The target is a bacterial iron-sulfur subunit of succinate dehydrogenase/fumarate reductase. Its binding site pairs a helical stretch with a nearby loop.

Target sequence: MPERKRGPVDEGKIRELLGRKKGRMKLCLTACASCGLCAESCFLFMSHDKDPRYMPSYKMVHSLGRLYRKRGKVSRGQLEEMKELVFKNCALCGRCYCPFGIDIPNVIAFARAILRSQGIYGMYPHSVGGPEAERRDGDTPQGE

The starting binder is a 63-residue, three-helix minibinder: PSFMQSFPRRMIKEVEKMAKEEDPEEGRRYKKYFEEAARVAETDPEEAMRMMREFFRELQRQQ

Modelled complex:
């Protein structure tokens, strides 16, 4: 497992993971009209003053979408920006509704898996309890 | 043009890439589907939307 926030980004691994689901994920990302209709189905969006960074479509486009646009050529700082969107701003509750049928939770889950491949997690191990990590809903790796 | 008139056409470009890079037969099948949705959208945008939703529902079913 790569070191957290210490080494260079492993772009080769990111490109490998992106390649595993490329066609299906690119169809989802291309279908998004940026209409925002999914936003009212997101409790976090509604409870955070309708901040656009909590919109399901925004989180999807600016995480996995960004990874595909850059062909995995991203900095650790850019991955940290994505961490906020896919971990802090999304609980992976699965309640998002896209009127066009896009499976937004699945896209975000795949973005999370790619971040985990680079040592970026939604929670940190407790420093007192050894290697055990506090687990939150939605921090479990998915879509690998 | 309305979203429903352009939506299937945007998808055709992505499917053409998929056909070249991954699975030509699957890509051709999807392309035909989106071409039909684009044709339907000219006279029946609600039906074209239903076709697009059905496409993604089926895509999700293919785990």

On the target, the helical stretch runs from basic Lys22, Arg24 and Lys26 through Leu27, Thr30 and Ala31, while the loop presents Pro99, Phe100, Gly101 and Asp103. All structures and binding effects here are computed rather than measured, so they could be mistaken. Below, residues belong to the binder unless marked as the target's.

## Variant 1: position 7

Relative to the starting design, Phe7→Met strengthens the predicted association. Both side chains reach from helix 1 to target Ala31 and Phe100, but Met4 now also meets target Phe100, and Met18 meets target Leu27. Flexible methionine may let the helix settle better than a rigid ring does. Met7 is kept.

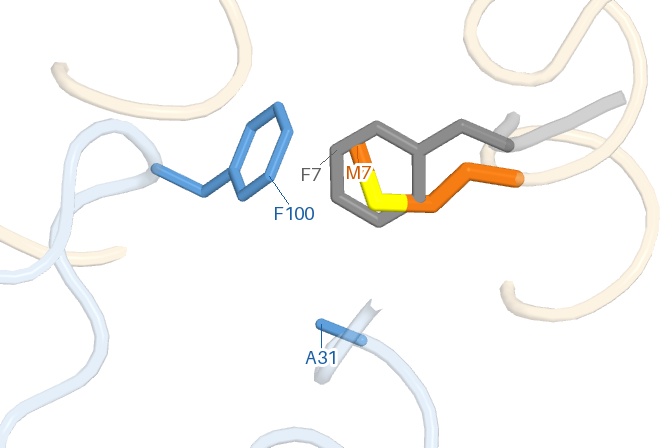
Phe7→Met beside target Ala31 and Phe100, with the old side chain gray, the new one orange and target residues blue. Dashes in these pictures mark polar contacts in a single prediction; a bond that most other predictions lack is treated as absent in the text.

## Variant 2: position 22

Introducing Glu22→His is expected to lower binding. Glutamate hydrogen-bonds to the backbone of target Gly23, whereas histidine finds no lasting partner. The salt bridge from Glu14 to target Lys26 also disappears, as does Met18's contact with target Leu27. The substitution is dropped.

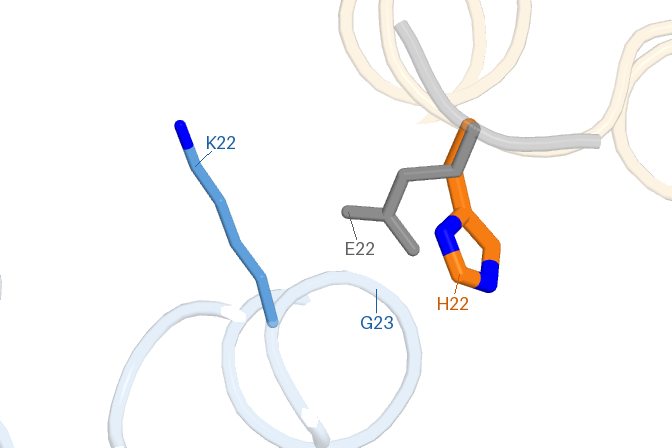
Glu22→His near target Lys22 and Gly23.

## Variant 3: position 7

Let's talk about Met7→Tyr. It hurts predicted binding. Tyrosine still lies against target Ala31 and Phe100 and adds a hydrogen bond to the former's backbone, but Met4 loses target Phe100 and Phe56 loses target Ile102. A ring here seems to disturb the surrounding packing, so Met7 stays.

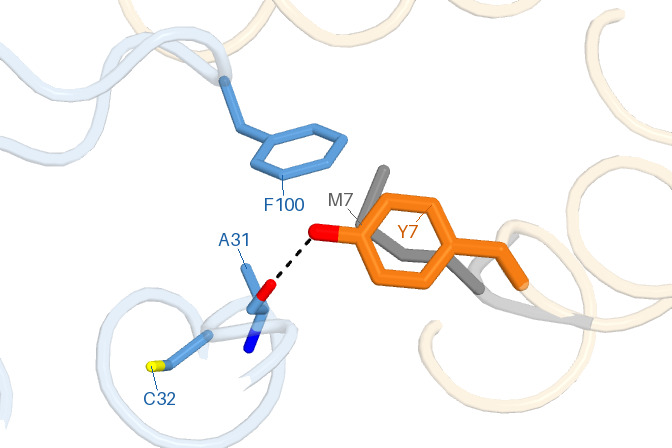
Met7→Tyr with target Ala31, Cys32 and Phe100.

## Variant 4: position 55

Carrying Phe55→Asp, the binder is predicted to attach far less firmly. The helix 3 ring covers target Leu27, which aspartate fails to engage. Phe56 also loses target Ala31, and Leu59 loses target Arg24. A charge is probably costly in this greasy patch, and Phe55 is retained.

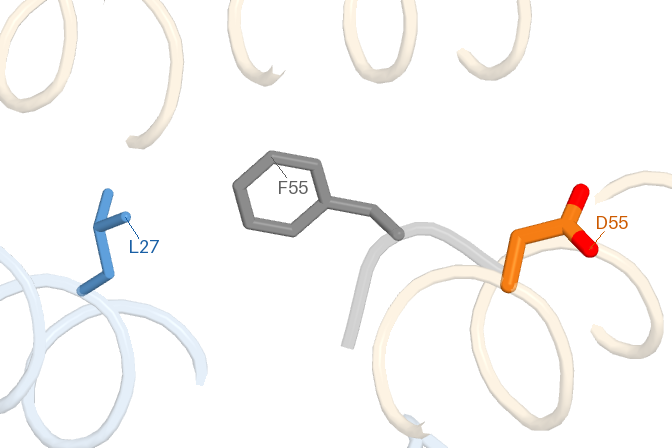
Phe55→Asp beside target Leu27.

## Variant 5: positions 10, 53 and 59

Relative to the best design so far, Arg10→Tyr, Arg53→Met and Leu59→Trp greatly weaken the modelled association. Beforehand, Arg10 bonds to the backbone of target Thr30, Arg53 rests on target Pro99 and Phe100, and Leu59 meets target Arg24. The variant cannot be placed reliably on the target, so there are no new contacts to explain the loss. It is discarded.

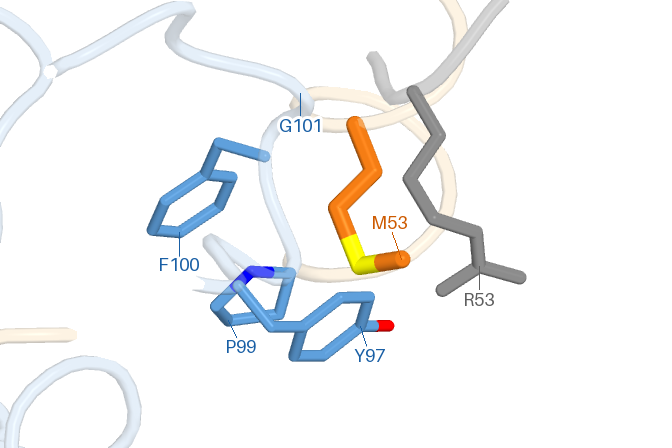
Arg53→Met with target Tyr97, Pro99, Phe100 and Gly101.

## Variant 6: positions 17, 18 and 22

Introducing Lys17→Arg, Met18→Phe and Glu22→His is expected to raise binding. Position 17 makes no stable contact either way. Phe18 inherits methionine's contacts with target Gly23 and Leu27, and His22 lies against target Lys22 and Gly23, although salt bridges to target Lys26 and Arg24 are lost elsewhere.

Since His22 alone was unfavorable, its neighbors evidently matter. Perhaps Phe18, one helical turn away, helps seat it. All three are carried forward.

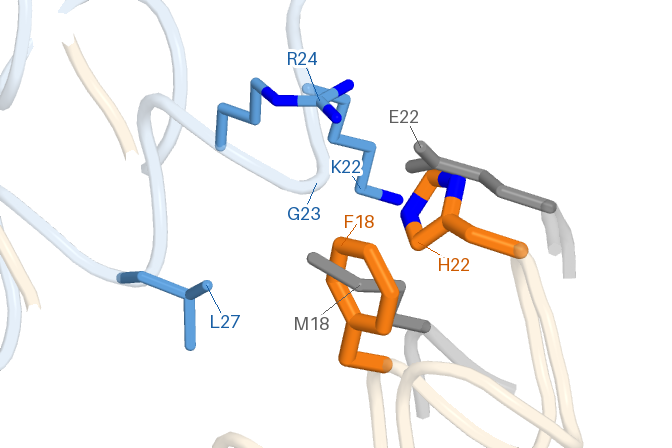
Met18→Phe and Glu22→His near target Lys22, Gly23, Arg24 and Leu27.

## Variant 7: positions 22, 59 and 60

Consider His22→Glu, Leu59→Tyr and Gln60→Leu. Together they hurt predicted binding badly. Glu22 regains its bond to the backbone of target Gly23, but Tyr59 leaves target Arg24. Leu60 cannot replace glutamine's hydrogen bond to target Asp103 and moves to target Arg24 and Leu27. The helix 3 losses plausibly contribute, and none of the three is kept.

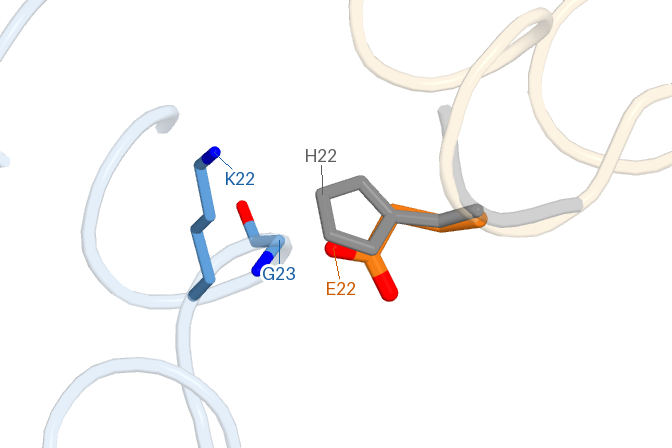
His22→Glu beside target Lys22 and Gly23.

## Variant 8: positions 22, 53 and 56

With His22→Phe, Arg53→Gly and Phe56→Leu, the binder is predicted to hold much less firmly. Phe22 keeps histidine's partners. Gly53 only grazes target Phe100, where arginine spanned target Pro99 to Gly101 and bonded to the backbone. Leu56 gains target Phe100 but gives up target Leu27 and Gly101. Thinner packing and glycine's tendency to loosen helices could both matter. The variant is dropped.

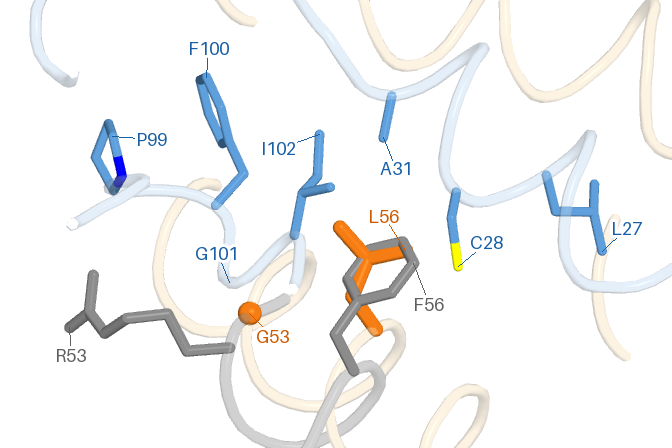
Phe56→Leu and Arg53→Gly facing target Leu27, Cys28, Ala31 and Pro99 through Ile102.

## Variant 9: positions 8, 15 and 28

Against the best design so far, Pro8→Leu, Val15→Ala and Arg28→Glu strengthen the computed association. None of the new residues contacts the target consistently, and Val15 had only brushed target Leu27, so the effect looks indirect. Elsewhere, Met4, Phe34 and Phe56 pick up target Phe100, Leu27 and Ile102, respectively. Removing proline may regularize helix 1, though no variant isolates this. All three are kept.

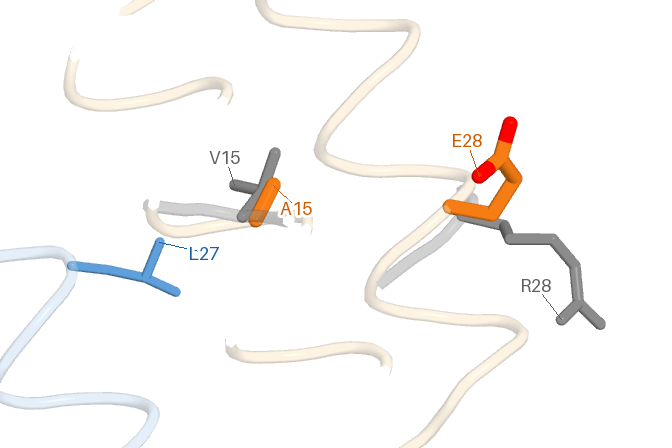
Val15→Ala and Arg28→Glu with target Leu27.

## Variant 10: positions 6, 18 and 22

Introducing Ser6→Asp, Phe18→Met and His22→Glu is expected to lower binding. Position 6 stays off the interface, and Met18 retains the ring's partners. Glu22 merely skims target Lys22 and Gly23, losing the hydrogen bond that histidine now makes to the latter's backbone. Arg17 also approaches target Lys22, where like charges may repel. Nothing is carried forward.

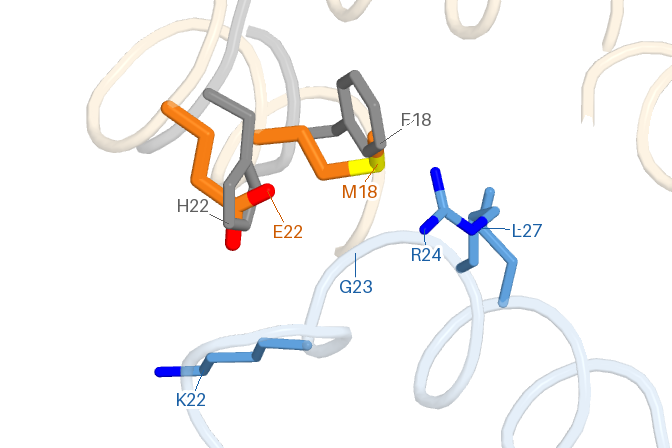
Phe18→Met and His22→Glu near target Lys22, Gly23, Arg24 and Leu27.

## Variant 11: positions 7, 14 and 22

Take Met7→Ala, Glu14→Gln and His22→Asn. They leave predicted binding about the same. Ala7 keeps target Phe100 but loses target Ala31, and Asn22 hardly reaches target Gly23. Gln14 preserves glutamate's packing and adds a hydrogen bond to target Thr30, which may offset those losses. The set is not adopted.

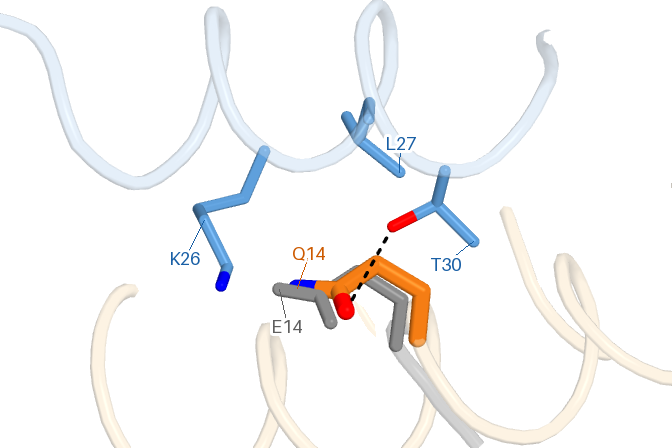
Glu14→Gln with target Lys26, Leu27 and Thr30.

## Variant 12: positions 7, 59 and 60

Carrying Met7→Phe, Leu59→Tyr and Gln60→Leu, the binder is predicted to attach far less firmly. Phe7 keeps methionine's partners, but Met4 comes off target Phe100. Tyr59 loses both packing and a backbone hydrogen bond with target Arg24, while Leu60 trades the bond to target Asp103 for contact with that arginine. This helix 3 pair has now accompanied two large losses, suggesting a poor fit. The variant is discarded.

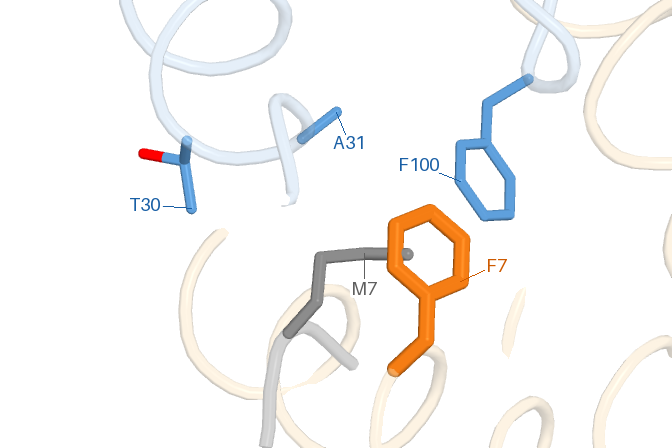
Met7→Phe beside target Thr30, Ala31 and Phe100.

## Variant 13: positions 18, 22 and 55

Compared with the best design so far, Phe18→Val, His22→Glu and Phe55→Ile sharply weaken the modelled association. Both rings rested on target Leu27, and neither shorter, β-branched replacement does. Glu22 lacks histidine's bond to target Gly23, and Glu21 loses its salt bridge to target Lys22. Uncovering the target leucine from two sides is a likely contributor. None is kept.

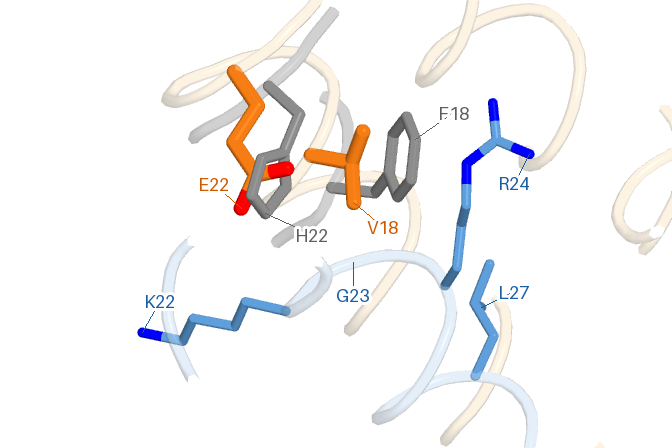
His22→Glu and Phe18→Val near target Lys22, Gly23, Arg24 and Leu27.

## Variant 14: position 11

Introducing Met11→Val is expected to leave binding essentially intact. Valine holds target Thr30 and Ala31 but no longer reaches target Leu27, perhaps tolerable because several other side chains surround that leucine. Met11 stays.

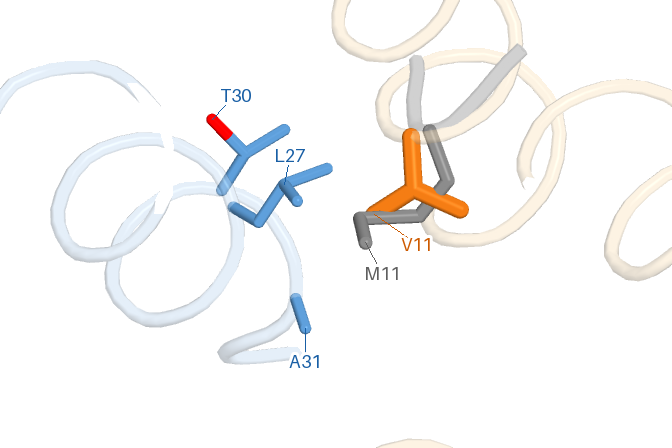
Met11→Val with target Leu27, Thr30 and Ala31.

## Variant 15: positions 4, 49 and 59

Let's look at Met4→Tyr, Met49→Leu and Leu59→Glu. They hurt predicted binding severely. Tyr4 and Leu49 both stay on target Phe100, but position 49 loses target Pro99, and Arg53's backbone no longer bonds to that of target Phe100. Glu59 exchanges a backbone hydrogen bond to target Arg24 for a salt bridge. That charge pair apparently cannot make up for the other changes, and the set is dropped.

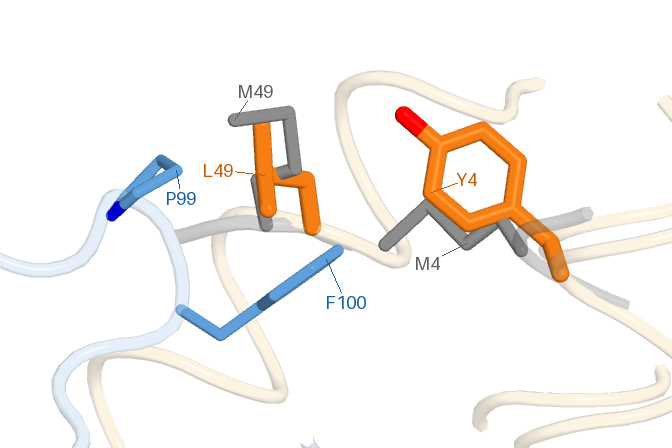
Met49→Leu and Met4→Tyr around target Pro99 and Phe100.

## Variant 16: positions 14, 21 and 30

With Glu14→Gly, Glu21→Phe and Tyr30→Ala, the binder is expected to attach less firmly. Glycine gives up glutamate's packing across target Lys26, Leu27 and Thr30, and Phe21 cannot form the salt bridge to target Lys22. Ala30 still meets target Leu27. The binder shifts, taking Met7 from target Ala31 toward target Ala33 and Cys35, possibly because helix 1 has lost its bracing. The variant is set aside.

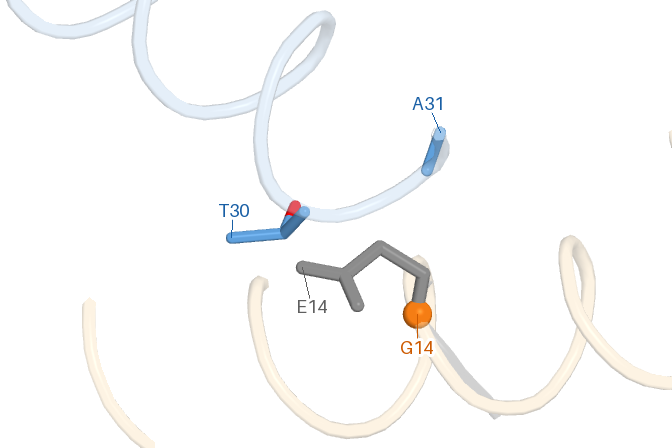
Glu14→Gly near target Thr30 and Ala31, with the old binder laid onto the new pose.

## Variant 17: positions 7, 22 and 60

Relative to the best design so far, Met7→Phe, His22→Glu and Gln60→Leu weaken the predicted association. Phe7 keeps the same partners, while Met4 again loses target Phe100. Glu22 touches target Gly23 without a hydrogen bond, and Leu60 leaves target Asp103 for target Arg24, Cys28 and Asn106. The new packing seems a poor trade for the polar contacts, and none of the three is retained.

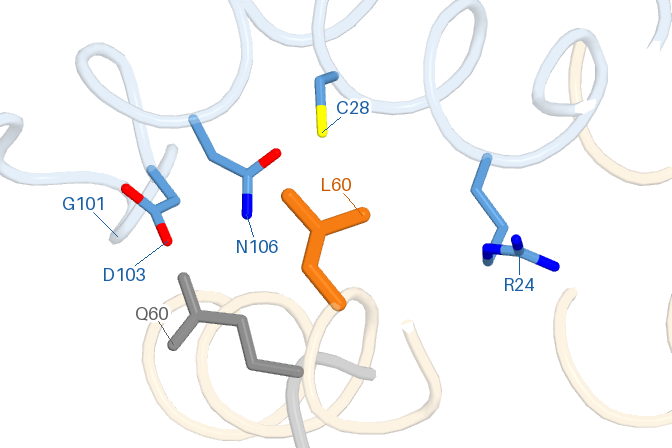
Gln60→Leu with target Arg24, Cys28, Gly101, Asp103 and Asn106.

## Variant 18: positions 34, 52 and 53

Introducing Phe34→Gly, Met52→Trp and Arg53→His is predicted to lower binding steeply. Gly34 removes a helix 2 contact with target Leu27, and Met11 loses target Leu27 and Thr30. Trp52 adds a hydrogen bond to the backbone of target Phe100, while His53 bonds to target Tyr97 in place of the backbone at target Pro99 and Phe100. Deleting one ring and adding another may distort the bundle. The variant is discarded.

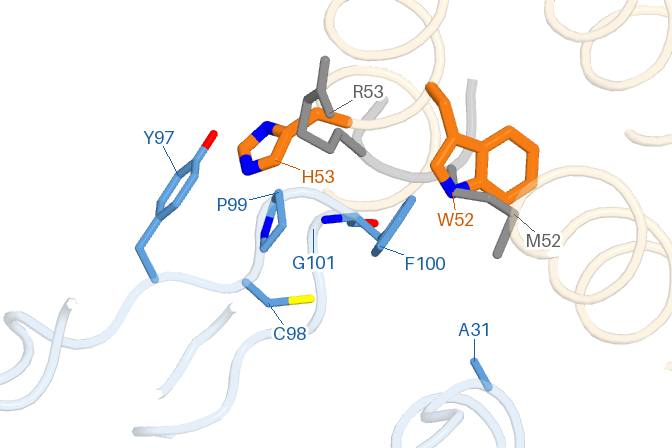
Arg53→His and Met52→Trp beside target Ala31 and Tyr97 through Gly101.

## Variant 19: positions 10, 14 and 21

Consider Arg10→Gln, Glu14→Leu and Glu21→Asp. They hurt computed binding greatly. Leu14 preserves glutamate's packing, but Gln10 loses arginine's hydrogen bonds to the backbone of target Thr30 and Cys32. Asp21 keeps the charge yet loses target Lys22, and Arg17 comes close to like-charged target Lys26. Reach probably matters at positions 10 and 21. These substitutions are not kept.

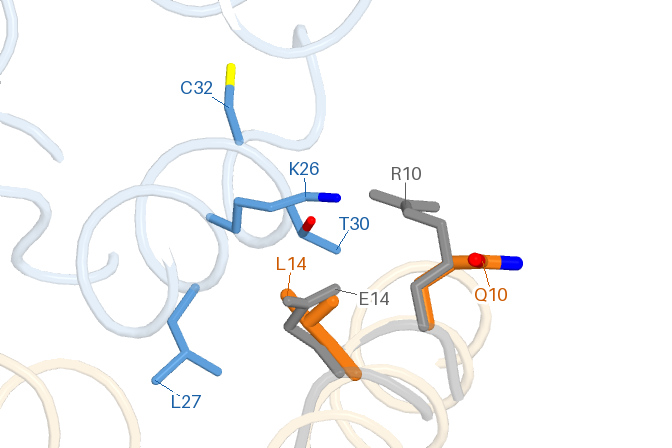
Glu14→Leu and Arg10→Gln with target Lys26, Leu27, Thr30 and Cys32.

## The resulting design

Variant 9 is the best overall and is predicted to bind far better than the start. It carries Phe7→Met, Pro8→Leu, Val15→Ala, Lys17→Arg, Met18→Phe, Glu22→His and Arg28→Glu.

Final sequence: PSFMQSMLRRMIKEAERFAKEHDPEEGERYKKYFEEAARVAETDPEEAMRMMREFFRELQRQQ

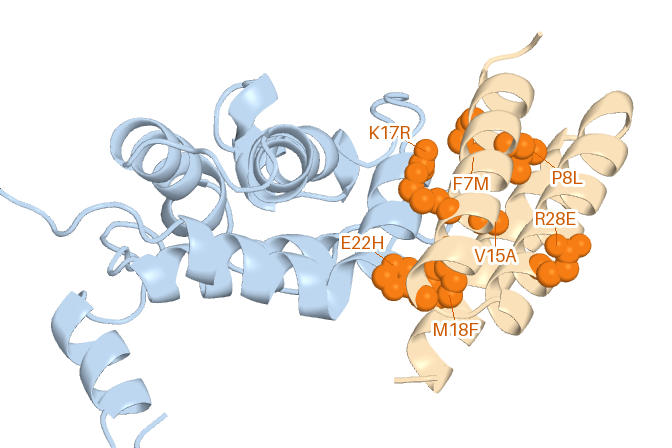
The final complex, with the target pale blue, the binder pale orange and side chains that differ from the start as orange spheres.

## What this target wants

The predictions favor hydrophobic cover over target Leu27 and Phe100. Phe18, Tyr30, Phe34, Phe55 and Phe56 surround the leucine, with the most direct evidence for Phe55. Methionines at 4, 7, 49 and 52 surround the phenylalanine. Position 7 does better with methionine than with either aromatic tried, while position 11 accepts valine.

Around that core, the predictions favor polar side chains that reach their partners: Arg10 and Arg53 to the target backbone, Glu21 to target Lys22, and Gln60 to target Asp103. They also favor Leu59 against target Arg24, His22 when accompanied by Phe18, and possibly a helix-friendly residue at 8. These preferences come from grouped substitutions, so they are less certain.

For predicted affinity, avoid aspartate at 55, and be wary of glycine in the contacting helices, smaller replacements for the rings around target Leu27, and bulky aromatics at 59. Do not count on a new hydrogen bond or salt bridge to pay for lost packing.